The starting design is a 78-residue helical minibinder that rests its third and fourth helices against its target, an HTH hxlR-type domain-containing protein.

Target sequence: MKNKHYQDIPGCPVEVTLDLIDGRWKGVVLHQLLANDFLRFNELQRRLPGISQRLLTKQLRDLEAAGLVSRTVYAEVPPRVEYRLTDEGQSLQPVIEALSAWGRGRISRQQQESALT

Starting binder: SEMKEIRKEFIGYGKELKAIKRSDAEALRKLFRKFRKAYRKYMRNSKSEEVKAFAESFSDIMLDQIGDVLDDSDDLDD

Predicted structure:
Amino acid sequence: MKNKHYQDIPGCPVEVTLDLIDGRWKGVVLHQLLANDFLRFNELQRRLPGISQRLLTKQLRDLEAAGLVSRTVYAEVPPRVEYRLTDEGQSLQPVIEALSAWGRGRISRQQQESALT
Amino acid sequence: SEMKEIRKEFIGYGKELKAIKRSDAEALRKLFRKFRKAYRKYMRNSKSEEVKAFAESFSDIMLDQIGDVLDDSDDLDD
């Protein structure tokens, strides 16, 4: 059992969040799953240019272990696998939206500076 | 039919997957490469949207099950 972070670390609460979602890919995976009810693996990979299949699998496993993503296997032929947010993963929506909004603002400022030079 | 052929072949890979110990990463990678060769063949050559949809759905299962033991050179689309 490794998911006792917020009870084992009596420090800054931002650290708790970062331990769950840091790195290049976890935030963007969560962002895609917030925008869609569910996605299959290949759909996720196509929406995340540059991620390898191994790396995406690792991100999904980590997010599932953190309790933020669930996977559902439907019994059909072939079986169908879908990834979606858990309730806790959904509760990250304002956090992910704030990250996105800040990033958009930074891009706009950089584009504005480029156009003036 | 082409659909009958891909079902038989890919279900066979599913049975092989079940027989391999989760700790045997080399055997899992070998199975994935065998699957990838067949997957690429169907995706490149089939004119049937049904066959291609089956292959993609099966690839989702393979990646869900063993994607984490692959390396970057094992990508289906490379």

Helix 3 provides most of the contact. Its Phe54, Ser57 and Ile61 lie along the target's proline-containing stretch from Val77 to Val81, its Ser59 and Asp60 hydrogen-bond to target Asn42, and its Asp64 forms salt bridges with target Arg61 and Arg71. Helix 4 meets the target at Ser52 and Gln53.

All structures and changes in binding here are computed, not measured. Each variant is made from, and compared with, the best design so far, called the baseline.

Tighter or looser binding after Ser59→Phe?

Result: Looser, by prediction. In the baseline, this small helix 3 side chain hydrogen-bonds to target Asn42. Phenylalanine has no hydroxyl to offer and needs far more room, either of which could explain the loss. The variant cannot be placed reliably on the target, so its contacts are unknown. Serine stays.

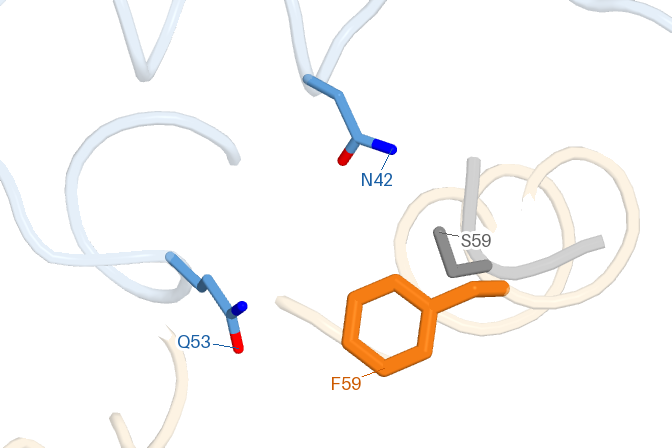
Ser59→Phe beside target Asn42 and Gln53, with the old side chain in gray, the new one in orange and target residues in blue. In every panel, a dashed line is a polar contact in that particular model; only those that persist from model to model count as bonds in the text.

What verdict would you give Phe58→Trp for binding the target?

Result: Favourable; predicted binding goes up. The phenylalanine on helix 3 only grazes target Pro78, whereas tryptophan lies against both Pro78 and Pro79. Proline rings pair well with aromatic faces, and the larger indole probably spans a gap that phenylalanine leaves open. Trp58 joins the baseline.

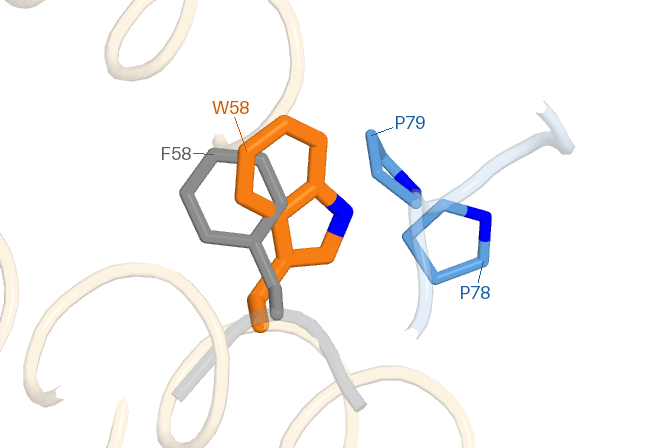
Phe58→Trp with target Pro78 and Pro79.

Does Gly67→Trp disrupt the binder's association with the target?

Result: Yes, modelled association is severely disrupted. This helix 3 glycine brushes target Arg54 and Thr57, and there may be too little space for a bulky ring. That remains a guess, since no dependable bound structure emerges for the variant. The mutation is dropped.

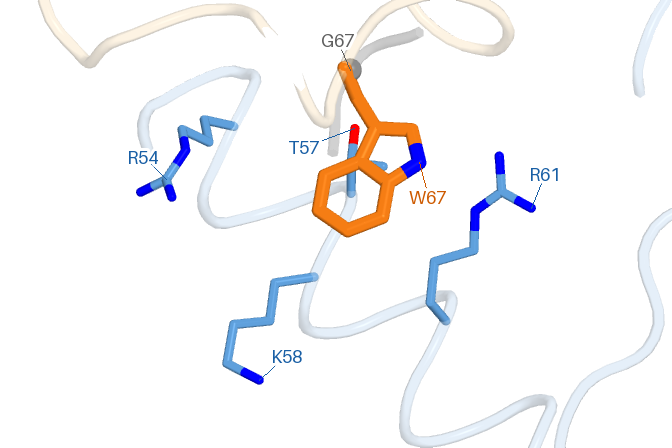
Gly67→Trp with target Arg54, Thr57, Lys58 and Arg61.

Assuming the Ile61→Tyr variant were built, would it beat the baseline at binding the target?

Result: Most likely yes, and by a wide predicted margin. Isoleucine on helix 3 touches target Pro79, Arg80 and Val81. Tyrosine keeps only Pro79, while binder Gln65 gains a backbone hydrogen bond to target Arg61. An aromatic ring against proline may seat the helix better, though the contacts alone do not explain so large a gain. Tyr61 is carried forward with Trp58.

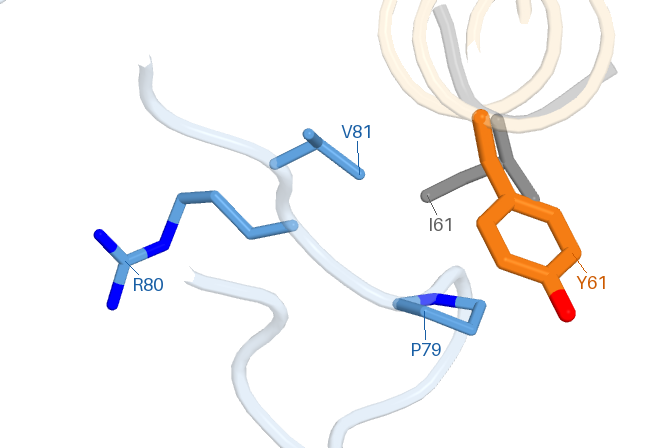
Ile61→Tyr with target Pro79, Arg80 and Val81.

Is binding impaired by Leu63→Lys together with Asp64→Glu?

Result: Yes, it is predicted to be impaired. On helix 3, lysine keeps leucine's contacts with target Phe41 and Gln53 and adds hydrogen bonds to Asn42 and Gln45. Glutamate retains aspartate's links to target Arg71, Val81 and Tyr83. However, the two positions lose their backbone hydrogen bonds to target Thr57 and Arg61, and binder Phe54 and Trp58 each give up a proline contact. The longer side chains may shift the helix, but neither can be blamed individually. Both are discarded.

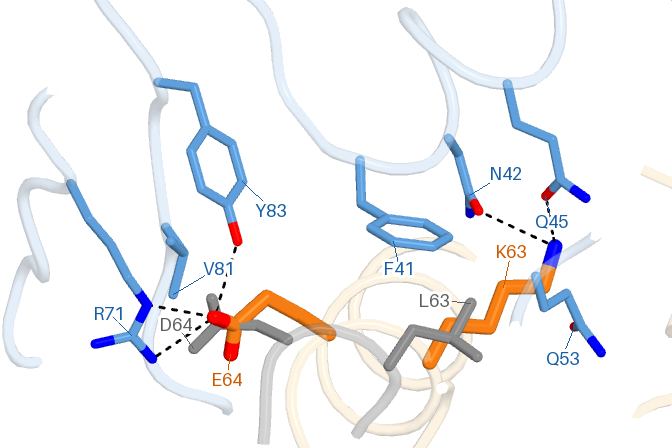
Leu63→Lys and Asp64→Glu among target Phe41, Asn42, Gln45, Gln53, Arg71, Val81 and Tyr83.

After Leu63→Met and Asp75→Phe, does the binder attach to the target better than before?

Result: No, it is expected to attach less well. Methionine still sits against target Phe41 and Gln53, but without the backbone hydrogen bond to Thr57. On helix 4, phenylalanine hardly reaches target Gln53, where aspartate rests in the baseline. Binder Gln65 and Asp72 also lose their bonds to target Arg61 and Ser52, respectively. Either mutation could be responsible, and neither is kept.

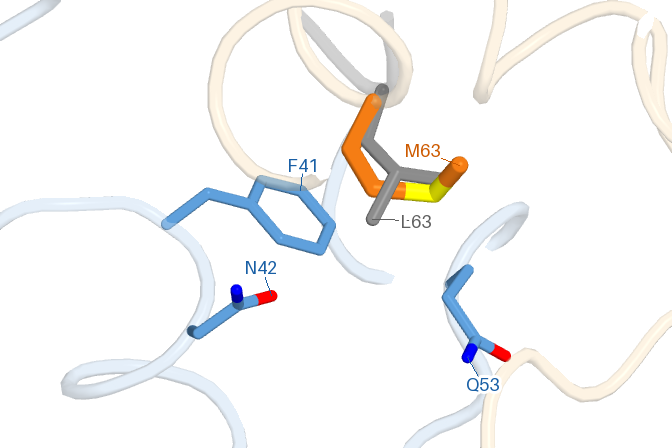
Leu63→Met with target Phe41, Asn42 and Gln53.

Tighter or looser binding after Ala19→Ser?

Result: Neither, really, according to the prediction. This helix 1 position makes no lasting contact with the target as either residue, so the added hydroxyl presumably has no partner there. The baseline keeps alanine.

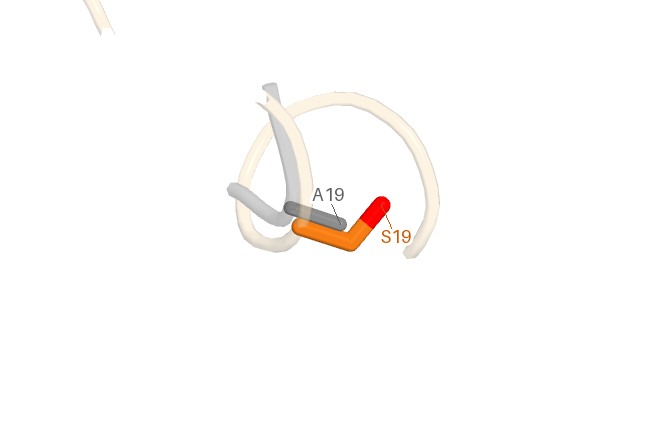
Ala19→Ser, with no target residue near enough to draw.

What is your verdict on Glu56→Tyr?

Result: Unfavourable; computed binding goes down. The helix 3 glutamate forms a salt bridge with target Arg46 and a backbone hydrogen bond to Asn42. Tyrosine leans on target Asn42 and hydrogen-bonds to Arg46, but a neutral hydroxyl is probably a poor substitute for the charge pair. Binder Trp58, Asp60 and Asp64 lose some packing too. Glutamate remains.

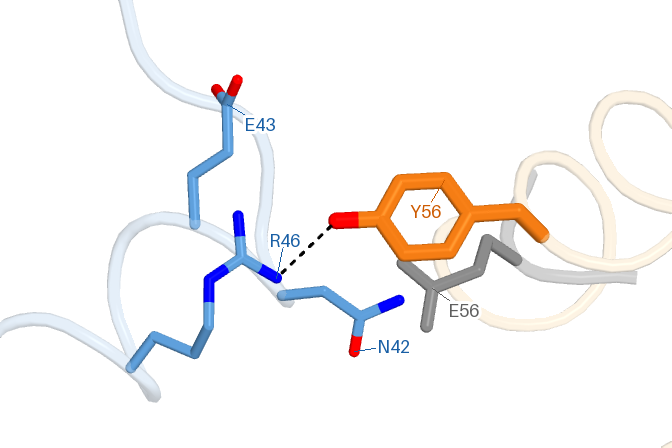
Glu56→Tyr with target Asn42, Glu43 and Arg46.

Does Phe10→Met disrupt association with the target?

Result: No, predicted association is essentially unaffected. Neither hydrophobic side chain engages the target consistently from this spot on helix 1. A backbone hydrogen bond from binder Leu70 to target Arg54 disappears at no evident cost. The baseline is unchanged.

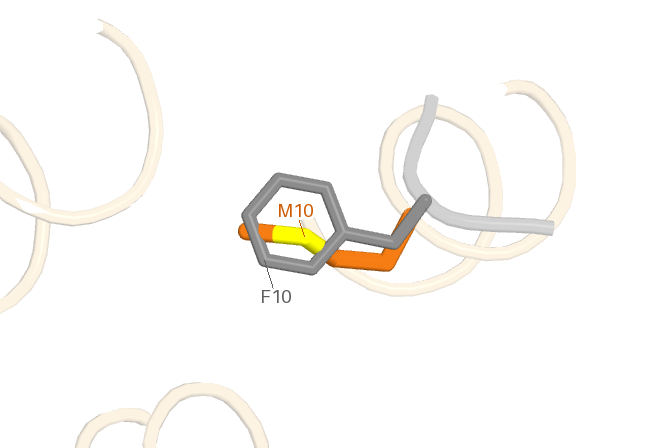
Phe10→Met, with no target residue close enough to show.

If the Asp60→Tyr variant were built, would it bind better than the baseline?

Result: Probably not; it is predicted to fall far short. From helix 3, aspartate forms a salt bridge with target Arg40, touches Phe41 and hydrogen-bonds to both the backbone and side chain of Asn42. Tyrosine keeps only part of the hold on Asn42. Binder Glu56, Ser57 and Ser59 also lose hydrogen bonds to this patch, suggesting that the compact carboxylate organizes a whole polar network. Asp60 stays.

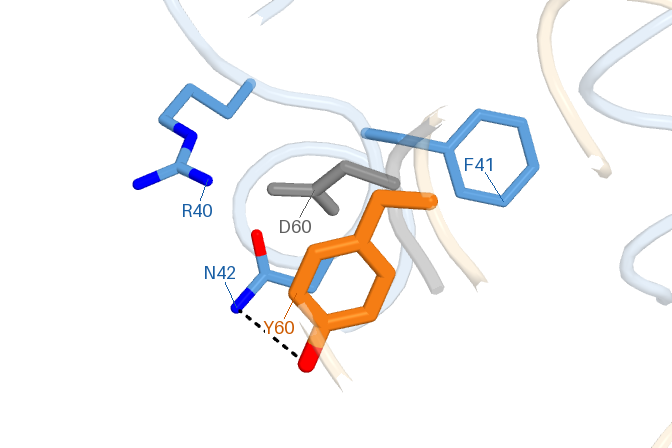
Asp60→Tyr with target Arg40, Phe41 and Asn42.

Is binding impaired by Arg22→Tyr?

Result: No, it is preserved in the model. This arginine, in a binder loop, sits near the similarly positive target Arg61. Tyrosine replaces that pairing with a hydrogen bond, which sounds helpful, and the contacts do not explain the lack of benefit. It is not adopted.

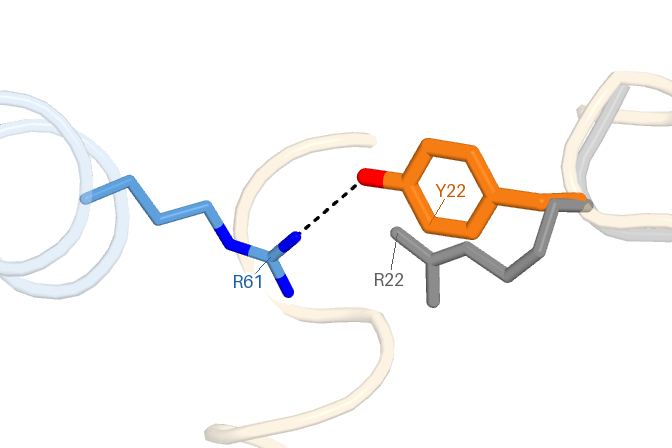
Arg22→Tyr with target Arg61.

Would you say the binder attaches better after Asp72→Trp?

Result: No, predicted attachment is much weaker. Aspartate on helix 4 hydrogen-bonds to target Ser52, while tryptophan lies against Arg54 and Thr57 instead. Binder Arg36 gains a bond to target Gln53, but binder Leu63, Gln65 and Leu70 all lose backbone hydrogen bonds to the target. The ring may be wedging the neighbouring backbone away. Aspartate is retained.

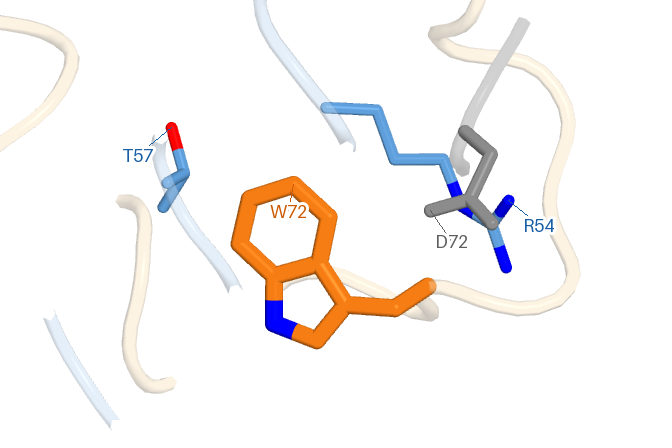
Asp72→Trp with target Arg54 and Thr57, the old binder overlaid on the new pose.

Tighter or looser binding after Gly67→Ser plus Asp68→Leu?

Result: Much looser, as modelled. Serine turns glycine's glancing contact with target Thr57 into a hydrogen bond, and leucine touches that threonine as aspartate does. Contacts change along helix 3: binder Asp64 gains a salt bridge to target Arg61, but binder Asp60 loses its own to target Arg40, and binder Glu56 and Leu63 lose backbone hydrogen bonds. Crowding at 67 or lost charge at 68 could be the cause. Neither mutation is carried forward.

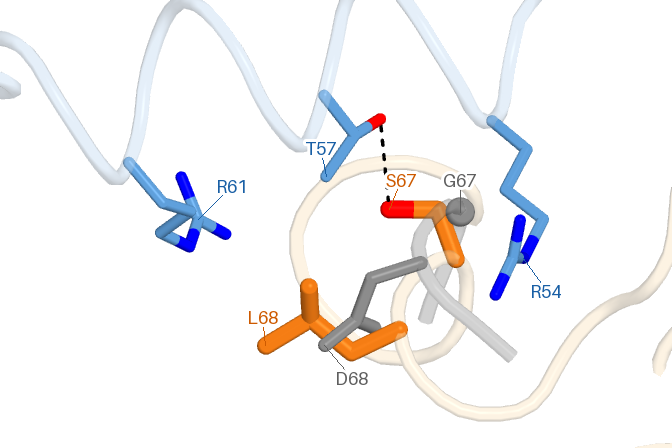
Gly67→Ser and Asp68→Leu with target Arg54, Thr57 and Arg61.

What verdict would you give Lys15→Asn?

Result: Neutral; predicted binding is flat. The mutation removes a positive charge from helix 1, but neither residue stays in touch with the target, which probably explains the indifference. Lysine stays.

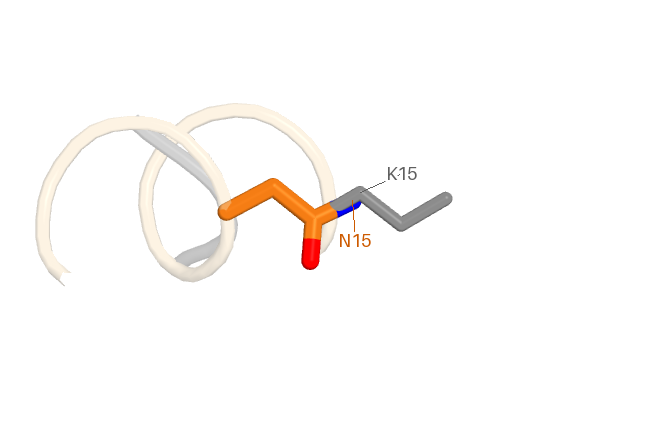
Lys15→Asn, with no target residue within drawing range.

Does Asp68→Glu disrupt the binder's association with the target?

Result: Yes, computed association is weakened. Aspartate rests on target Thr57, whereas the longer glutamate reaches Arg61 and makes a salt bridge. Meanwhile, binder Leu63 and Gln65 lose their backbone hydrogen bonds to those same target residues. With charge unchanged, side-chain length seems to matter to how helix 3 sits. The baseline keeps aspartate.

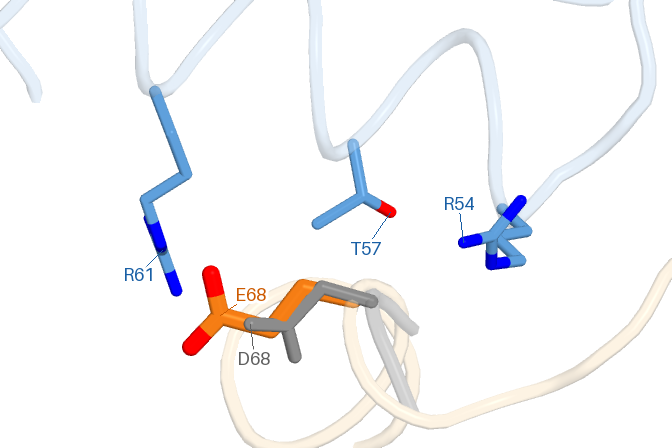
Asp68→Glu with target Arg54, Thr57 and Arg61.

Assuming a variant with Ser57→Ala and Trp58→Phe were built, would it beat the baseline?

Result: Probably not; its expected binding is far weaker. Alanine loses serine's hydrogen bond to target Arg40 and only skims the prolines, while phenylalanine reaches target Pro78 but not Pro79. Binder Asp60 also loses its salt bridge to target Arg40. Undoing the earlier tryptophan gain likely accounts for part of the drop, and the missing hydroxyl may add to it. Both mutations are set aside.

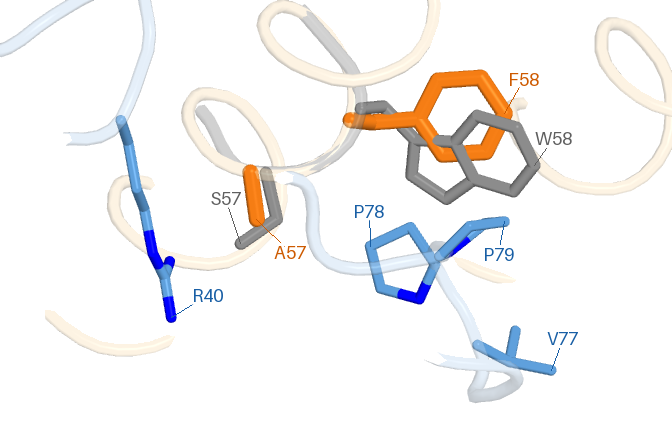
Ser57→Ala and Trp58→Phe with target Arg40, Val77, Pro78 and Pro79.

Is binding impaired by Phe54→Trp?

Result: No, predicted binding holds steady. In the baseline, this helix 3 phenylalanine touches target Pro78, and tryptophan extends the contact to Val77. The extra surface brings no clear benefit, perhaps because it lies at the edge of the interface. Phenylalanine remains.

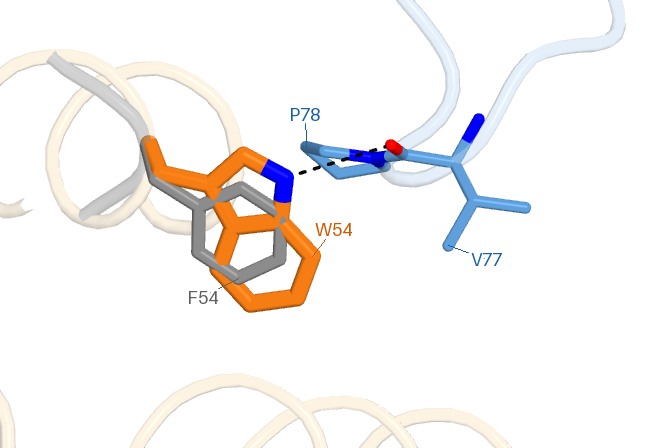
Phe54→Trp with target Val77 and Pro78.

After Phe10→Met and Leu76→Glu, does the binder attach better than before?

Result: Yes, it is predicted to attach better. Position 10 still has no stable target contact. On helix 4, leucine touches target Gln53 and bonds to it through the backbone, while glutamate lets go. Binder Arg36 and Asp78 now hydrogen-bond to that glutamine, and binder Tyr61 gains contact with target Pro78, although binder Phe54, Glu56 and Trp58 each lose an interaction.

Since Phe10→Met alone is neutral, Leu76→Glu is the likelier contributor, perhaps by letting the binder's acidic tail resettle near an arginine-rich surface. The two could also act together. Both enter the baseline.

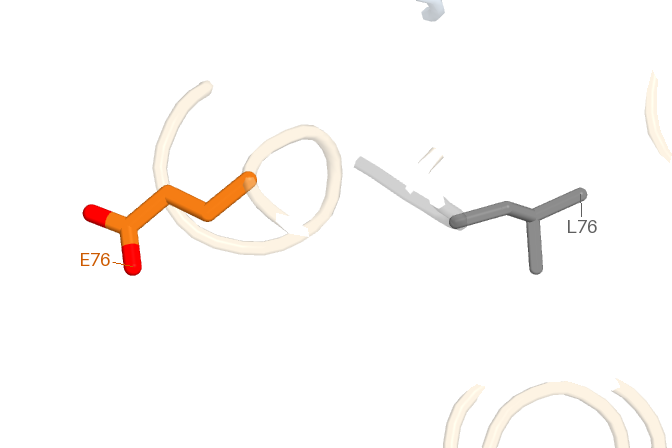
Leu76→Glu, with the old binder overlaid on the new pose and no target residue near enough to draw.

The best design overall carries Phe10→Met, Phe58→Trp, Ile61→Tyr and Leu76→Glu. It is predicted to bind far better than the starting design, with a confidently modelled interface.

Final binder: SEMKEIRKEMIGYGKELKAIKRSDAEALRKLFRKFRKAYRKYMRNSKSEEVKAFAESWSDYMLDQIGDVLDDSDDEDD

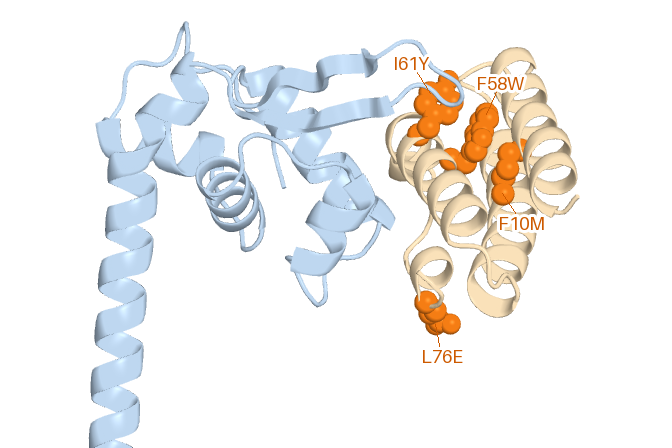
The final complex, with the target in pale blue, the binder in pale orange and side chains that differ from the start as orange spheres.

So what does this target want from a binder? The predictions favor aromatic faces against its Pro78 and Pro79, supplied by binder Trp58 and Tyr61. Around target Arg40, Asn42 and Arg46, they favor small hydrogen-bonding side chains and acids: binder Ser57, Ser59, Glu56 and especially Asp60.

Further along, short acids suit the target's other arginines. In the final model, binder Asp64, Asp68 and Asp72 pair with target Arg71, Arg61 and Arg54, respectively, while binder Arg36, Asp75 and Asp78 surround target Gln53. The predictions also favor keeping the binder's Gly67 and, on the evidence of paired mutations only, leucine at 63 and glutamate at 76.

They argue against large aromatics at binder positions 56, 59, 60, 67 and 72, and against lengthening Asp68. The single mutations tried on helix 1 and at position 22 offer little. Above all, avoid buying a new contact with the hydrogen bonds that seat helix 3, a trade that repeatedly accompanies weaker predicted binding.